Interviewer: This site asks a binder to cover exposed hydrophobic side chains and bare glycine backbone while accommodating the acidic groups among them. The target is a Bet v I/Major latex protein domain-containing protein from a grass, and the binder is a nanobody, numbered sequentially rather than by an antibody scheme.

The target sequence is: MKGSKSHELEADVSASELWAIYGTLRAAELLPELLPQVLAKTEVLSGDGGVGTILLLTFTQGGTGTEKFVKVDNENYVKEAVAIDGDMLKAGFLSYMIRLEIISKGPDSSVIRSTVEYEFDDGRAELEGLVSTEPLAAAAEVFSKPRSQPSSHVEWRRSYCSRDPDHVA

The starting nanobody is: QLQLVESGGGLVQAGGSLRLSCTASGSTAAMGWFRQGPGKEREFVASIIVVSGLTYYADSVKGRFTISRDNAKNTLYLQMNSLKSEDTAVYYCAAVRPGRFPFLFDHWGKGTRVTVSS

Predicted structure:
């Protein structure tokens, strides 16, 4: 059985600003700081953020995942990462893949689409209950914020992106 | 909706053993134990993914604590051996409903107190 689950978030942030986070290792560096309730740490086992990069994710409430970047499309703002080790494969998934897409809607407007694609044997339908976009949705929320002022969100976004001319306008 | 009821807490001497139980009123994707010591924040102890039986432990309890589950009784256990004074805490059972991320616990019991005397 193959399946897919998606989440979309509309963001008042340019696609290029979001891609500076998602299309590099900055997302991996920032998530344990911004979502410590989800991720205890990320470790780069190999690579520089391009195709072939391998990350070890350690979740705060237990569990690990090892993922490999198999697509990093800087022109279309698409990243795909596949599980190569960790708890989803140990649970019995034949495959578990995450696709991140940034869809420009204007100079200061984007949609962040997060998709999980998965496969398990037909006799393992109970594994469907483990599939969730919640961690990806949480990441999208923290990366998309120009929300009225928790100051840490504003300072983080500006610090992470260094400077965004679209927002200085 | 989903309710979690812990039992088995009590007073025990250092080096002793204690077994906690937690019964869930419905289906879960994951269950776990957390604890909160005096003046401390709640911390992860151990968890289990229900469908696979995979288990996870905090470093501070590895080799001393064992999490297990009786699927027929919908009951989670925590066997605590070689107890130390640092294990003194209120222990909370936690669960994740099916279809949720199994490492973001969203249901909590009221807790059971464990006191380890030296």
């Amino acid at each position: 059985m193959k399946g897919s689950k998606s989440h979309e978030l509309e963001a008042d942030v340019s696609a290029s600003e979001l891609w500076a986070i998602y299309g590099t290792l900055r997302a991996a560096e920032l998530l344990p700081e911004l979502l410590p309730q989800v991720l205890a740490k990320t470790e780069v086992l190999s690579g520089d953020g391009g195709v072939g990069t391998i990350l070890l994710l350690t979740f705060t409430q237990g569990g690990t995942g090892t993922e490999k970047f198999v697509k990093v499309d800087n022109e279309n703002y698409v990243k795909e990462a596949v599980a190569i080790d960790g708890d989803m494969l140990k649970a019995g998934f034949l495959s578990y893949m995450i696709r991140l897409e940034i869809i420009s809607k204007g100079p200061d407007s984007s949609v962040i689409r997060s998709t999980v694609e998965y496969e398990f044997d037909d006799g393992r339908a109970e594994l469907e209950g483990l599939v969730s976009t919640e961690p990806l949705a949480a990441a999208a929320e923290v990366f998309s914020k120009p929300r009225s002022q928790p100051s840490s969100h504003v300072e983080w976004r500006r610090s992470y992106c260094s400077r965004d001319p679209d927002h200085v306008a | 909706q989903l309710q979690l009821v812990e039992s088995g807490g009590g007073l025990v001497q250092a080096g002793g053993s204690l077994r906690l139980s937690c019964t869930a009123s419905g289906s879960t994707a994951a269950m776990g134990w957390f604890r909160q010591g005096p003046g401390k924040e709640r911390e992860f102890v151990a968890s289990i993914i229900v469908v696979s039986g995979l288990t996870y432990y905090a470093d501070s309890v590895k080799g001393r604590f064992t999490i297990s589950r009786d699927n027929a009784k919908n009951t989670l256990y925590l066997q605590m051996n070689s107890l130390k004074s640092e294990d003194t805490a209120v222990y909370y059972c936690a669960a994740v409903r099916p279809g949720r991320f199994p490492f973001l616990f969203d249901h909590w019991g009221k807790g059971t107190r464990v006191t380890v005397s030296s």

What kind of evidence do we have?

Designer: Every structure and outcome here is a computed prediction of the interface, with no experiment to confirm it. Each design modifies the incumbent, the best so far, and is compared with it. Substitutions are always in the binder.

Interviewer: What does A29F do? The alanine only grazes target G129 and L130.

Designer: It is computed to be unfavorable. No reliable pose emerges, so new contacts are unknown, but there may be too little room for a ring.

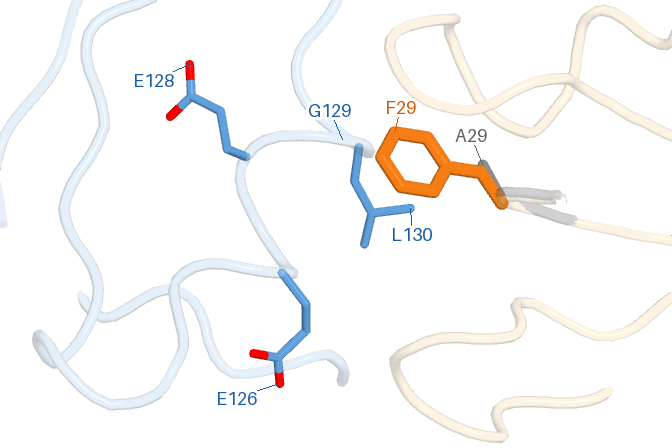
A29F near target E126, G129 and L130, with the old side chain gray, the new one orange and target residues blue. Only one of the repeated predictions is pictured each time, with dashes for its possible hydrogen bonds; the description keeps to bonds found in a majority of the models.

Interviewer: Binder G99 makes a backbone-to-backbone hydrogen bond with target G129. What about G99F?

Designer: That is a predicted loss, with the binder's placement uncertain. Glycine lets backbones approach closely and adopt unusual angles, and this bond may depend on that.

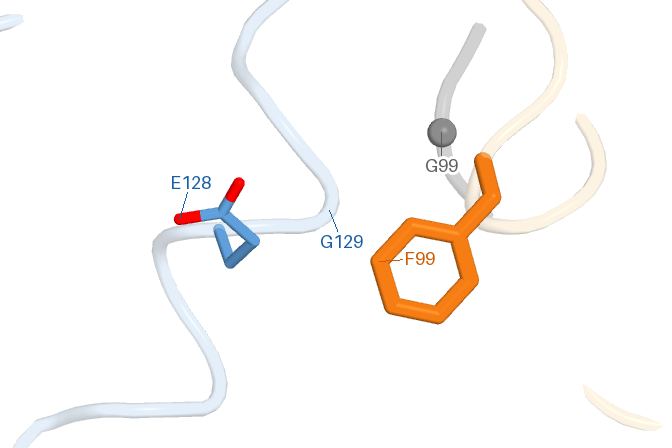
G99F beside target E128 and G129.

Interviewer: And G99V, a smaller replacement for the glycine bonded to target G129?

Designer: The modelled interface deteriorates sharply, again without a dependable pose. Valine fares worse than phenylalanine, so size alone is no explanation. Branching next to the backbone may restrict the loop.

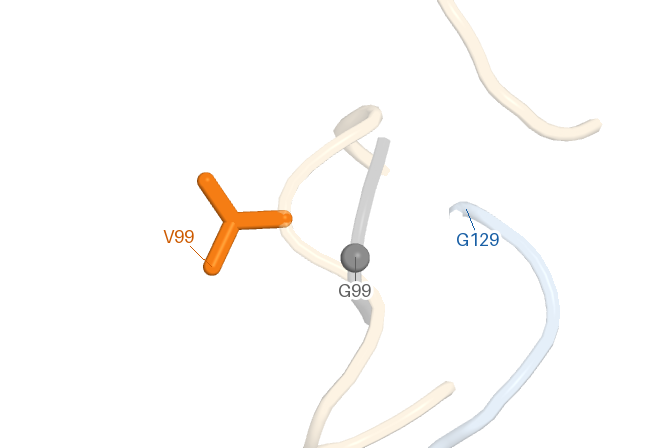
G99V beside target G129.

Interviewer: G99L/F103W changes that glycine along with a ring lying against target F59, G62, G63 and D87. What happens?

Designer: The pair is predicted to diminish binding, and its contacts cannot be trusted. Losing glycine is a plausible cause, but the tryptophan's effect cannot be separated out.

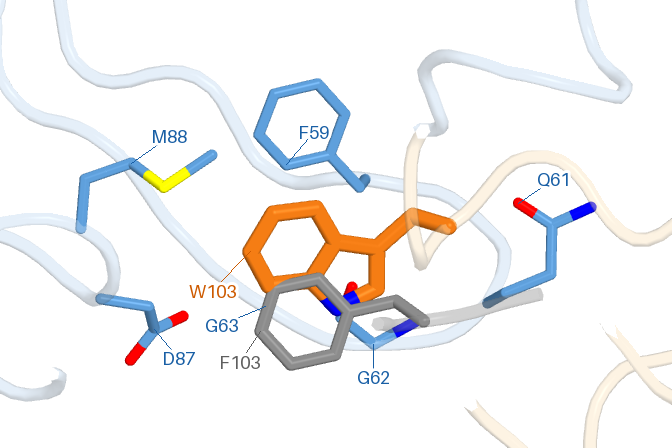
F103W among target F59, G62, G63 and D87.

Interviewer: How about S52W/R100K? The serine rests on target A91, and the arginine packs against target E134 and forms a salt bridge with it.

Designer: A large predicted loss, with no settled pose. Tryptophan may crowd a small space, or lysine may keep the charge without reproducing arginine's geometry.

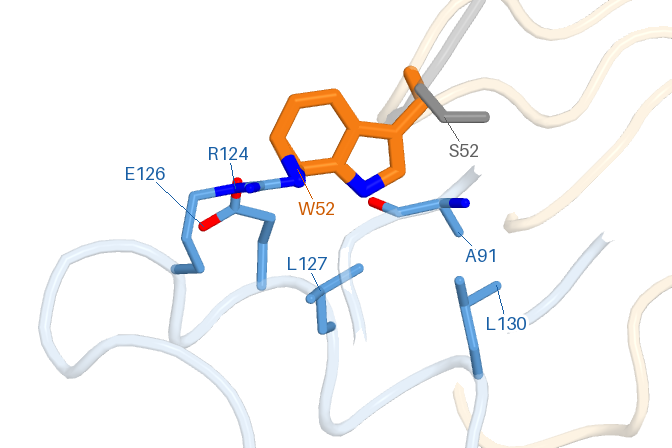
S52W near target A91, E126, L127 and L130.

Interviewer: Binder F105 lies against target Q61 and hydrogen bonds to it through the backbone. What does F105D give?

Designer: It is computed to be strongly unfavorable, and the binder cannot be placed reliably. A short, charged side chain probably cannot cover the glutamine as a ring does, and is costly to shield from water.

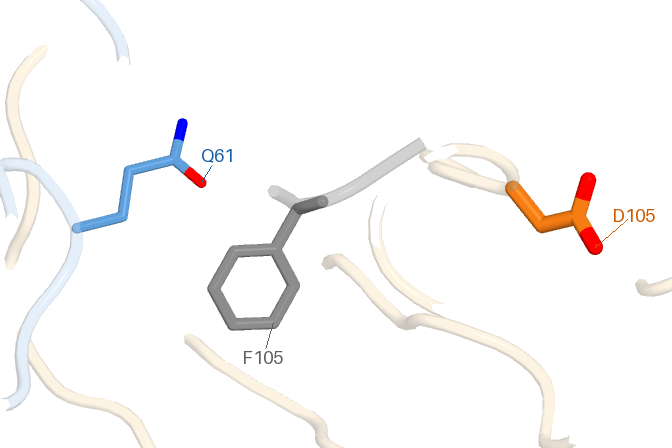
F105D beside target Q61.

Interviewer: Consider F101N. This phenylalanine touches target F59, S132, E134 and P135, with a backbone hydrogen bond to E134.

Designer: Predicted binding falls steeply, leaving no credible pose. In this background, the ring's packing seems necessary to hold the loop in place. The starting design is still the incumbent.

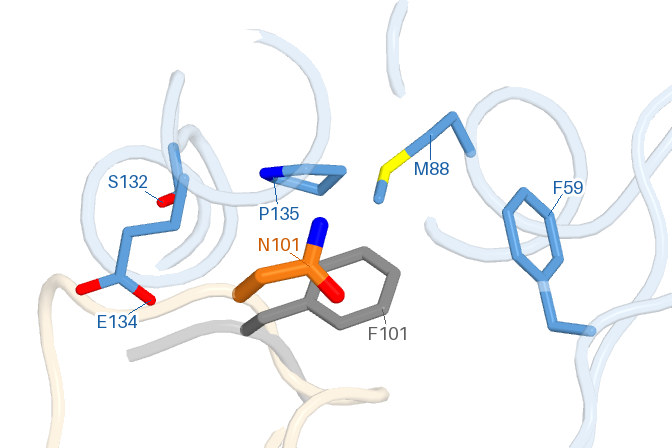
F101N among target F59, S132, E134 and P135.

Interviewer: What about P102I/F103W? The proline contacts target L130, and the phenylalanine target F59, G62, G63 and D87.

Designer: The modelled interface improves, and both substitutions carry forward. Isoleucine reaches target M88 as well as L130. Tryptophan keeps the old ring's partners and adds a hydrogen bond to target D87. The contact with target V38 passes from binder L104 to binder F101. Broader hydrophobic coverage and a ring that can donate a hydrogen bond may both help, though neither is tested alone.

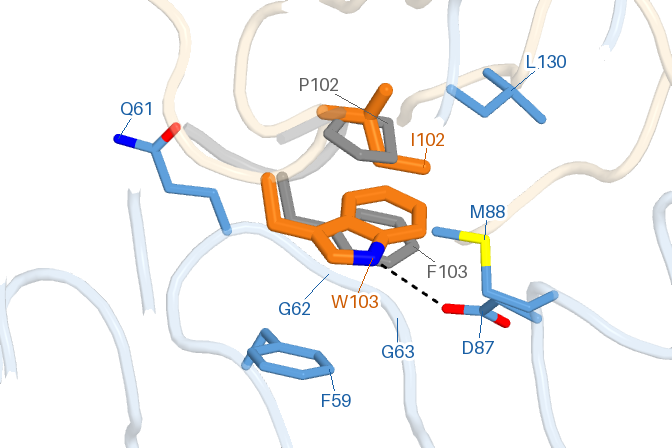
P102I/F103W with target F59, G62, G63, D87, M88 and L130.

Interviewer: How does R100S fare, replacing the arginine paired with target E134?

Designer: It is predicted to diminish binding. Serine hydrogen bonds to that glutamate, but the pose shifts. A short, neutral side chain is probably a poor substitute for the salt bridge.

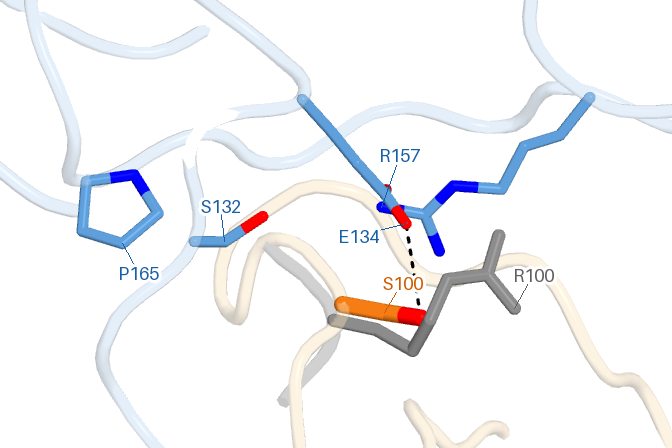
R100S near target S132 and E134.

Interviewer: In the incumbent, binder G99 makes backbone hydrogen bonds to target G129 and S132, while binder F105 still holds target Q61. What does G99S/F105A do?

Designer: It brings a large predicted loss and no trustworthy pose. Serine may disturb the close backbone approach, while alanine removes the ring covering the glutamine. Their shares of the loss are unknown.

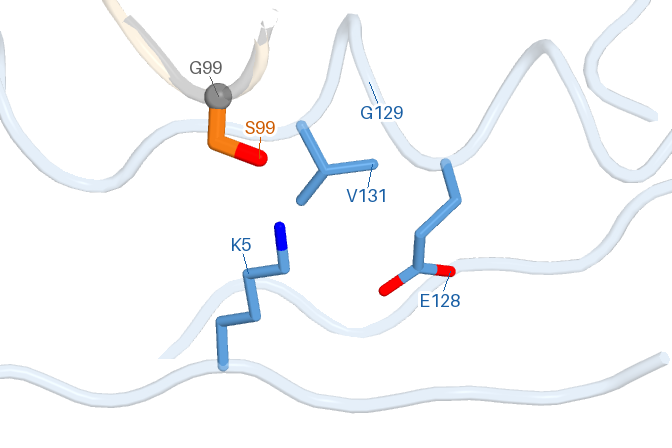
G99S near target K5, E128, G129 and V131.

Interviewer: And F105H, exchanging the ring against target Q61 for another?

Designer: Predicted binding is essentially unchanged, so the incumbent stays. Histidine keeps the backbone hydrogen bond and trades packing for a further hydrogen bond to the glutamine. That apparently makes an even exchange, suggesting a polar ring can serve here too.

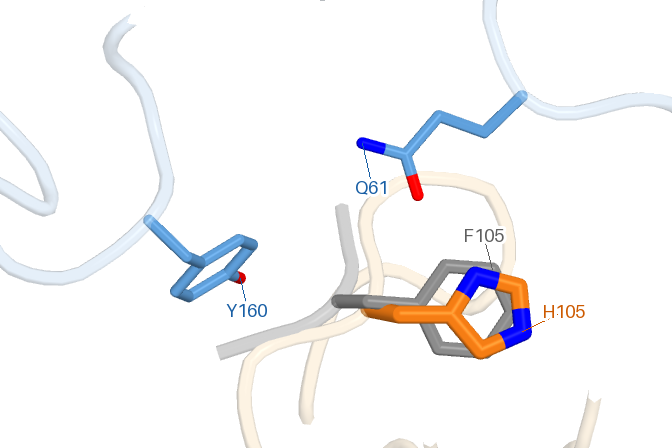
F105H with target Q61 and Y160.

Interviewer: Take I49R/Y56K. The isoleucine sits against target L130, and the tyrosine touches target G63 and D87, hydrogen bonding to the aspartate.

Designer: Together they are computed to be highly unfavorable, and the pose is unresolved. Positive charge might seem suited to an acidic site, but these substitutions probably sacrifice fitted contacts and put a charge against leucine. Either could be responsible.

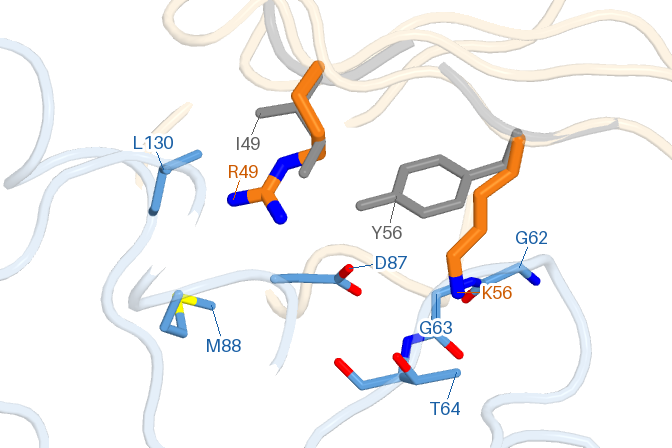
I49R/Y56K near target G63, D87, M88 and L130.

Interviewer: What comes of L54N/L104M? Binder L54 leans on target K90 and A91, and binder L104 now touches target Q37.

Designer: The modelled interface deteriorates. Asparagine only brushes target K90 and A91, methionine contacts target V38 instead, and binder I102 loses target L130. Leucine may better suit the alanine and the lysine's hydrocarbon stem, though the methionine could also contribute to the loss.

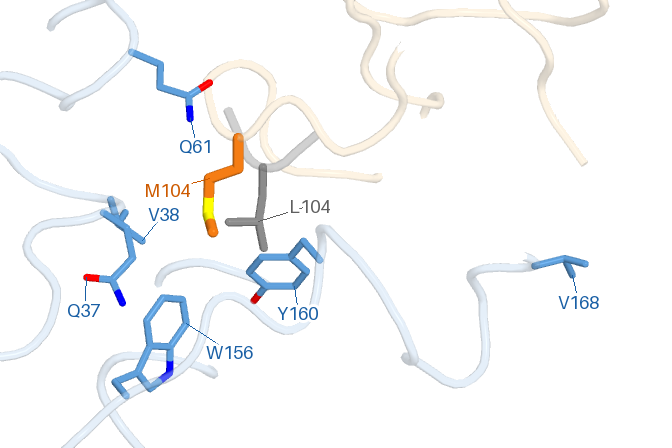
L104M near target Q37, V38 and Q61.

Interviewer: L54K/G99D replaces the leucine on target K90 and A91 and the glycine bonded to target G129 and S132. What is the result?

Designer: It is predicted to diminish binding greatly, with no clear placement. Lysine could repel target K90, and aspartate could disrupt the backbone pairing. Neither is isolated, but every design replacing that glycine has fared worse.

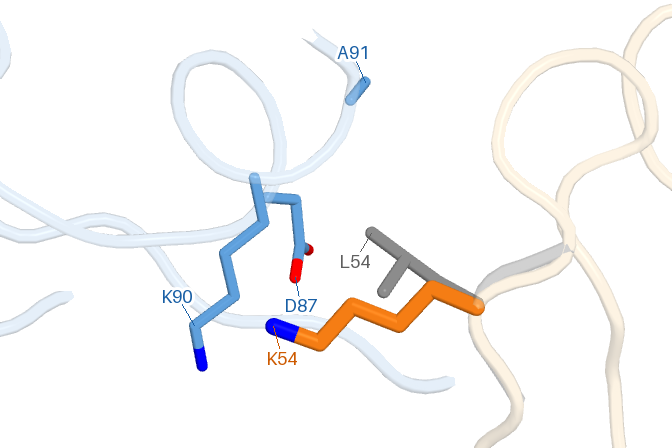
L54K beside target D87, K90 and A91.

Interviewer: Binder D106 has no consistent contact with the target. What does D106R do?

Designer: It is predicted to boost binding and joins the incumbent. The arginine forms a salt bridge with target E134, so a possible repulsion likely becomes an attraction. Binder F101 gains packing against that glutamate, while binder R100 loses its packing there but keeps its salt bridge. Binder F44 also lets go of target Q61, and binder Y56 of target G63.

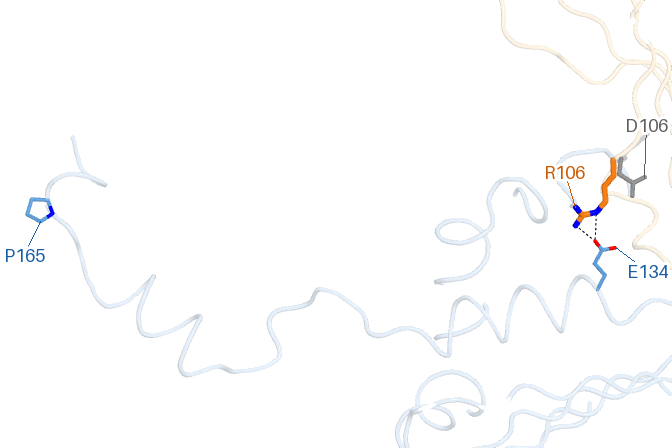
D106R with target E134 and P165.

Interviewer: What about F101N in this incumbent? The ring touches target V38, F59, E134 and P135, with backbone hydrogen bonds to S132 and E134.

Designer: Here it is computed to be about neutral, and the incumbent keeps phenylalanine. Asparagine retains the backbone bond to target E134 and packing on P135. Binder F44 regains target Q61, binder Y56 regains target G62 and G63, and binder I102 loses target M88. The same substitution gives a large predicted loss in the starting design, so the substitutions adopted since may make the interface less dependent on this ring.

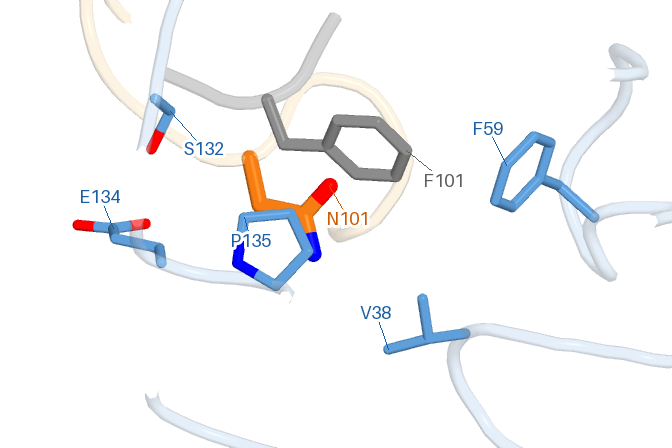
F101N among target V38, F59, S132, E134 and P135.

Interviewer: And S52A, at the serine resting on target A91?

Designer: A predicted gain, and it is kept. Alanine touches the same residue, so the contacts do not explain the difference. Perhaps removing a hydroxyl beside a methyl group lowers the cost of shedding water.

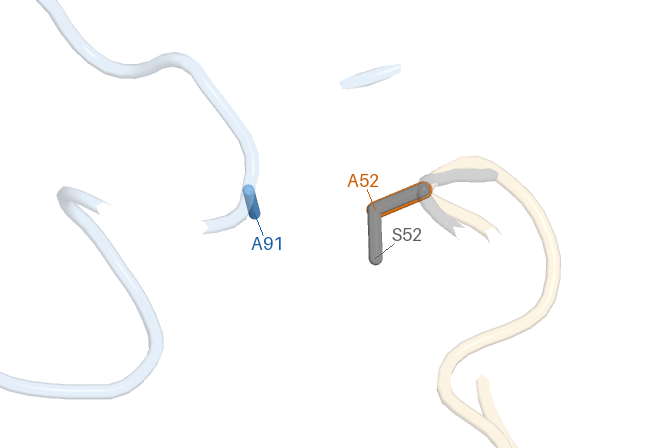
S52A beside target A91.

Interviewer: Which design is best overall?

Designer: The one carrying S52A/P102I/F103W/D106R. It is predicted to bind far better than the start, and its interface is modelled with confidence.

Its sequence is: QLQLVESGGGLVQAGGSLRLSCTASGSTAAMGWFRQGPGKEREFVASIIVVAGLTYYADSVKGRFTISRDNAKNTLYLQMNSLKSEDTAVYYCAAVRPGRFIWLFRHWGKGTRVTVSS

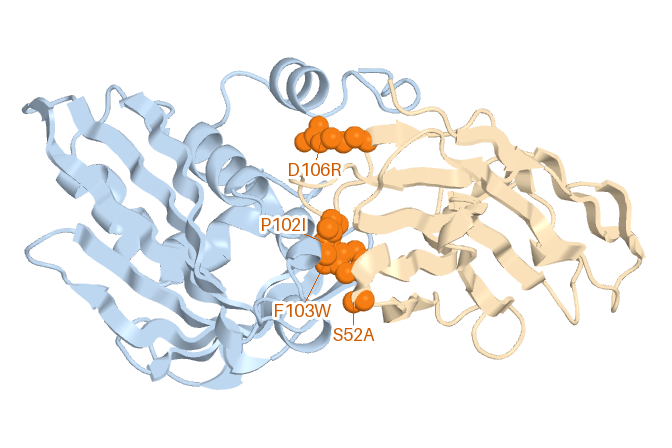
The whole final complex, with the target pale blue, the binder pale orange and the side chains of S52A/P102I/F103W/D106R as orange spheres.

Interviewer: What does this target want from a binder?

Designer: The predictions favor an interface built around the binder's long third loop. Glycine at 99 bonds through its backbone to target G129 and S132. Isoleucine at 102 and tryptophan at 103, favored as a pair, cover target M88, L130, F59, G62 and G63 and hydrogen bond to D87. Arginines at 100 and 106 both engage target E134. Position 105 takes phenylalanine or histidine against target Q61, and phenylalanine at 101 supplies packing whose importance depends on the background.

Outside that loop, they favor alanine at binder position 52 against target A91. They also support keeping hydrophobic I49 and L54 and hydrogen-bonding Y56 in the binder, although that evidence comes only from paired substitutions.

They argue against replacing binder G99, or placing phenylalanine at 29, serine at 100 or aspartate at 105. Bulk at 52 is suspect too. Added positive charge is favored where it reaches target E134, and looks best avoided where it would replace the packing at binder positions 49, 54 and 56.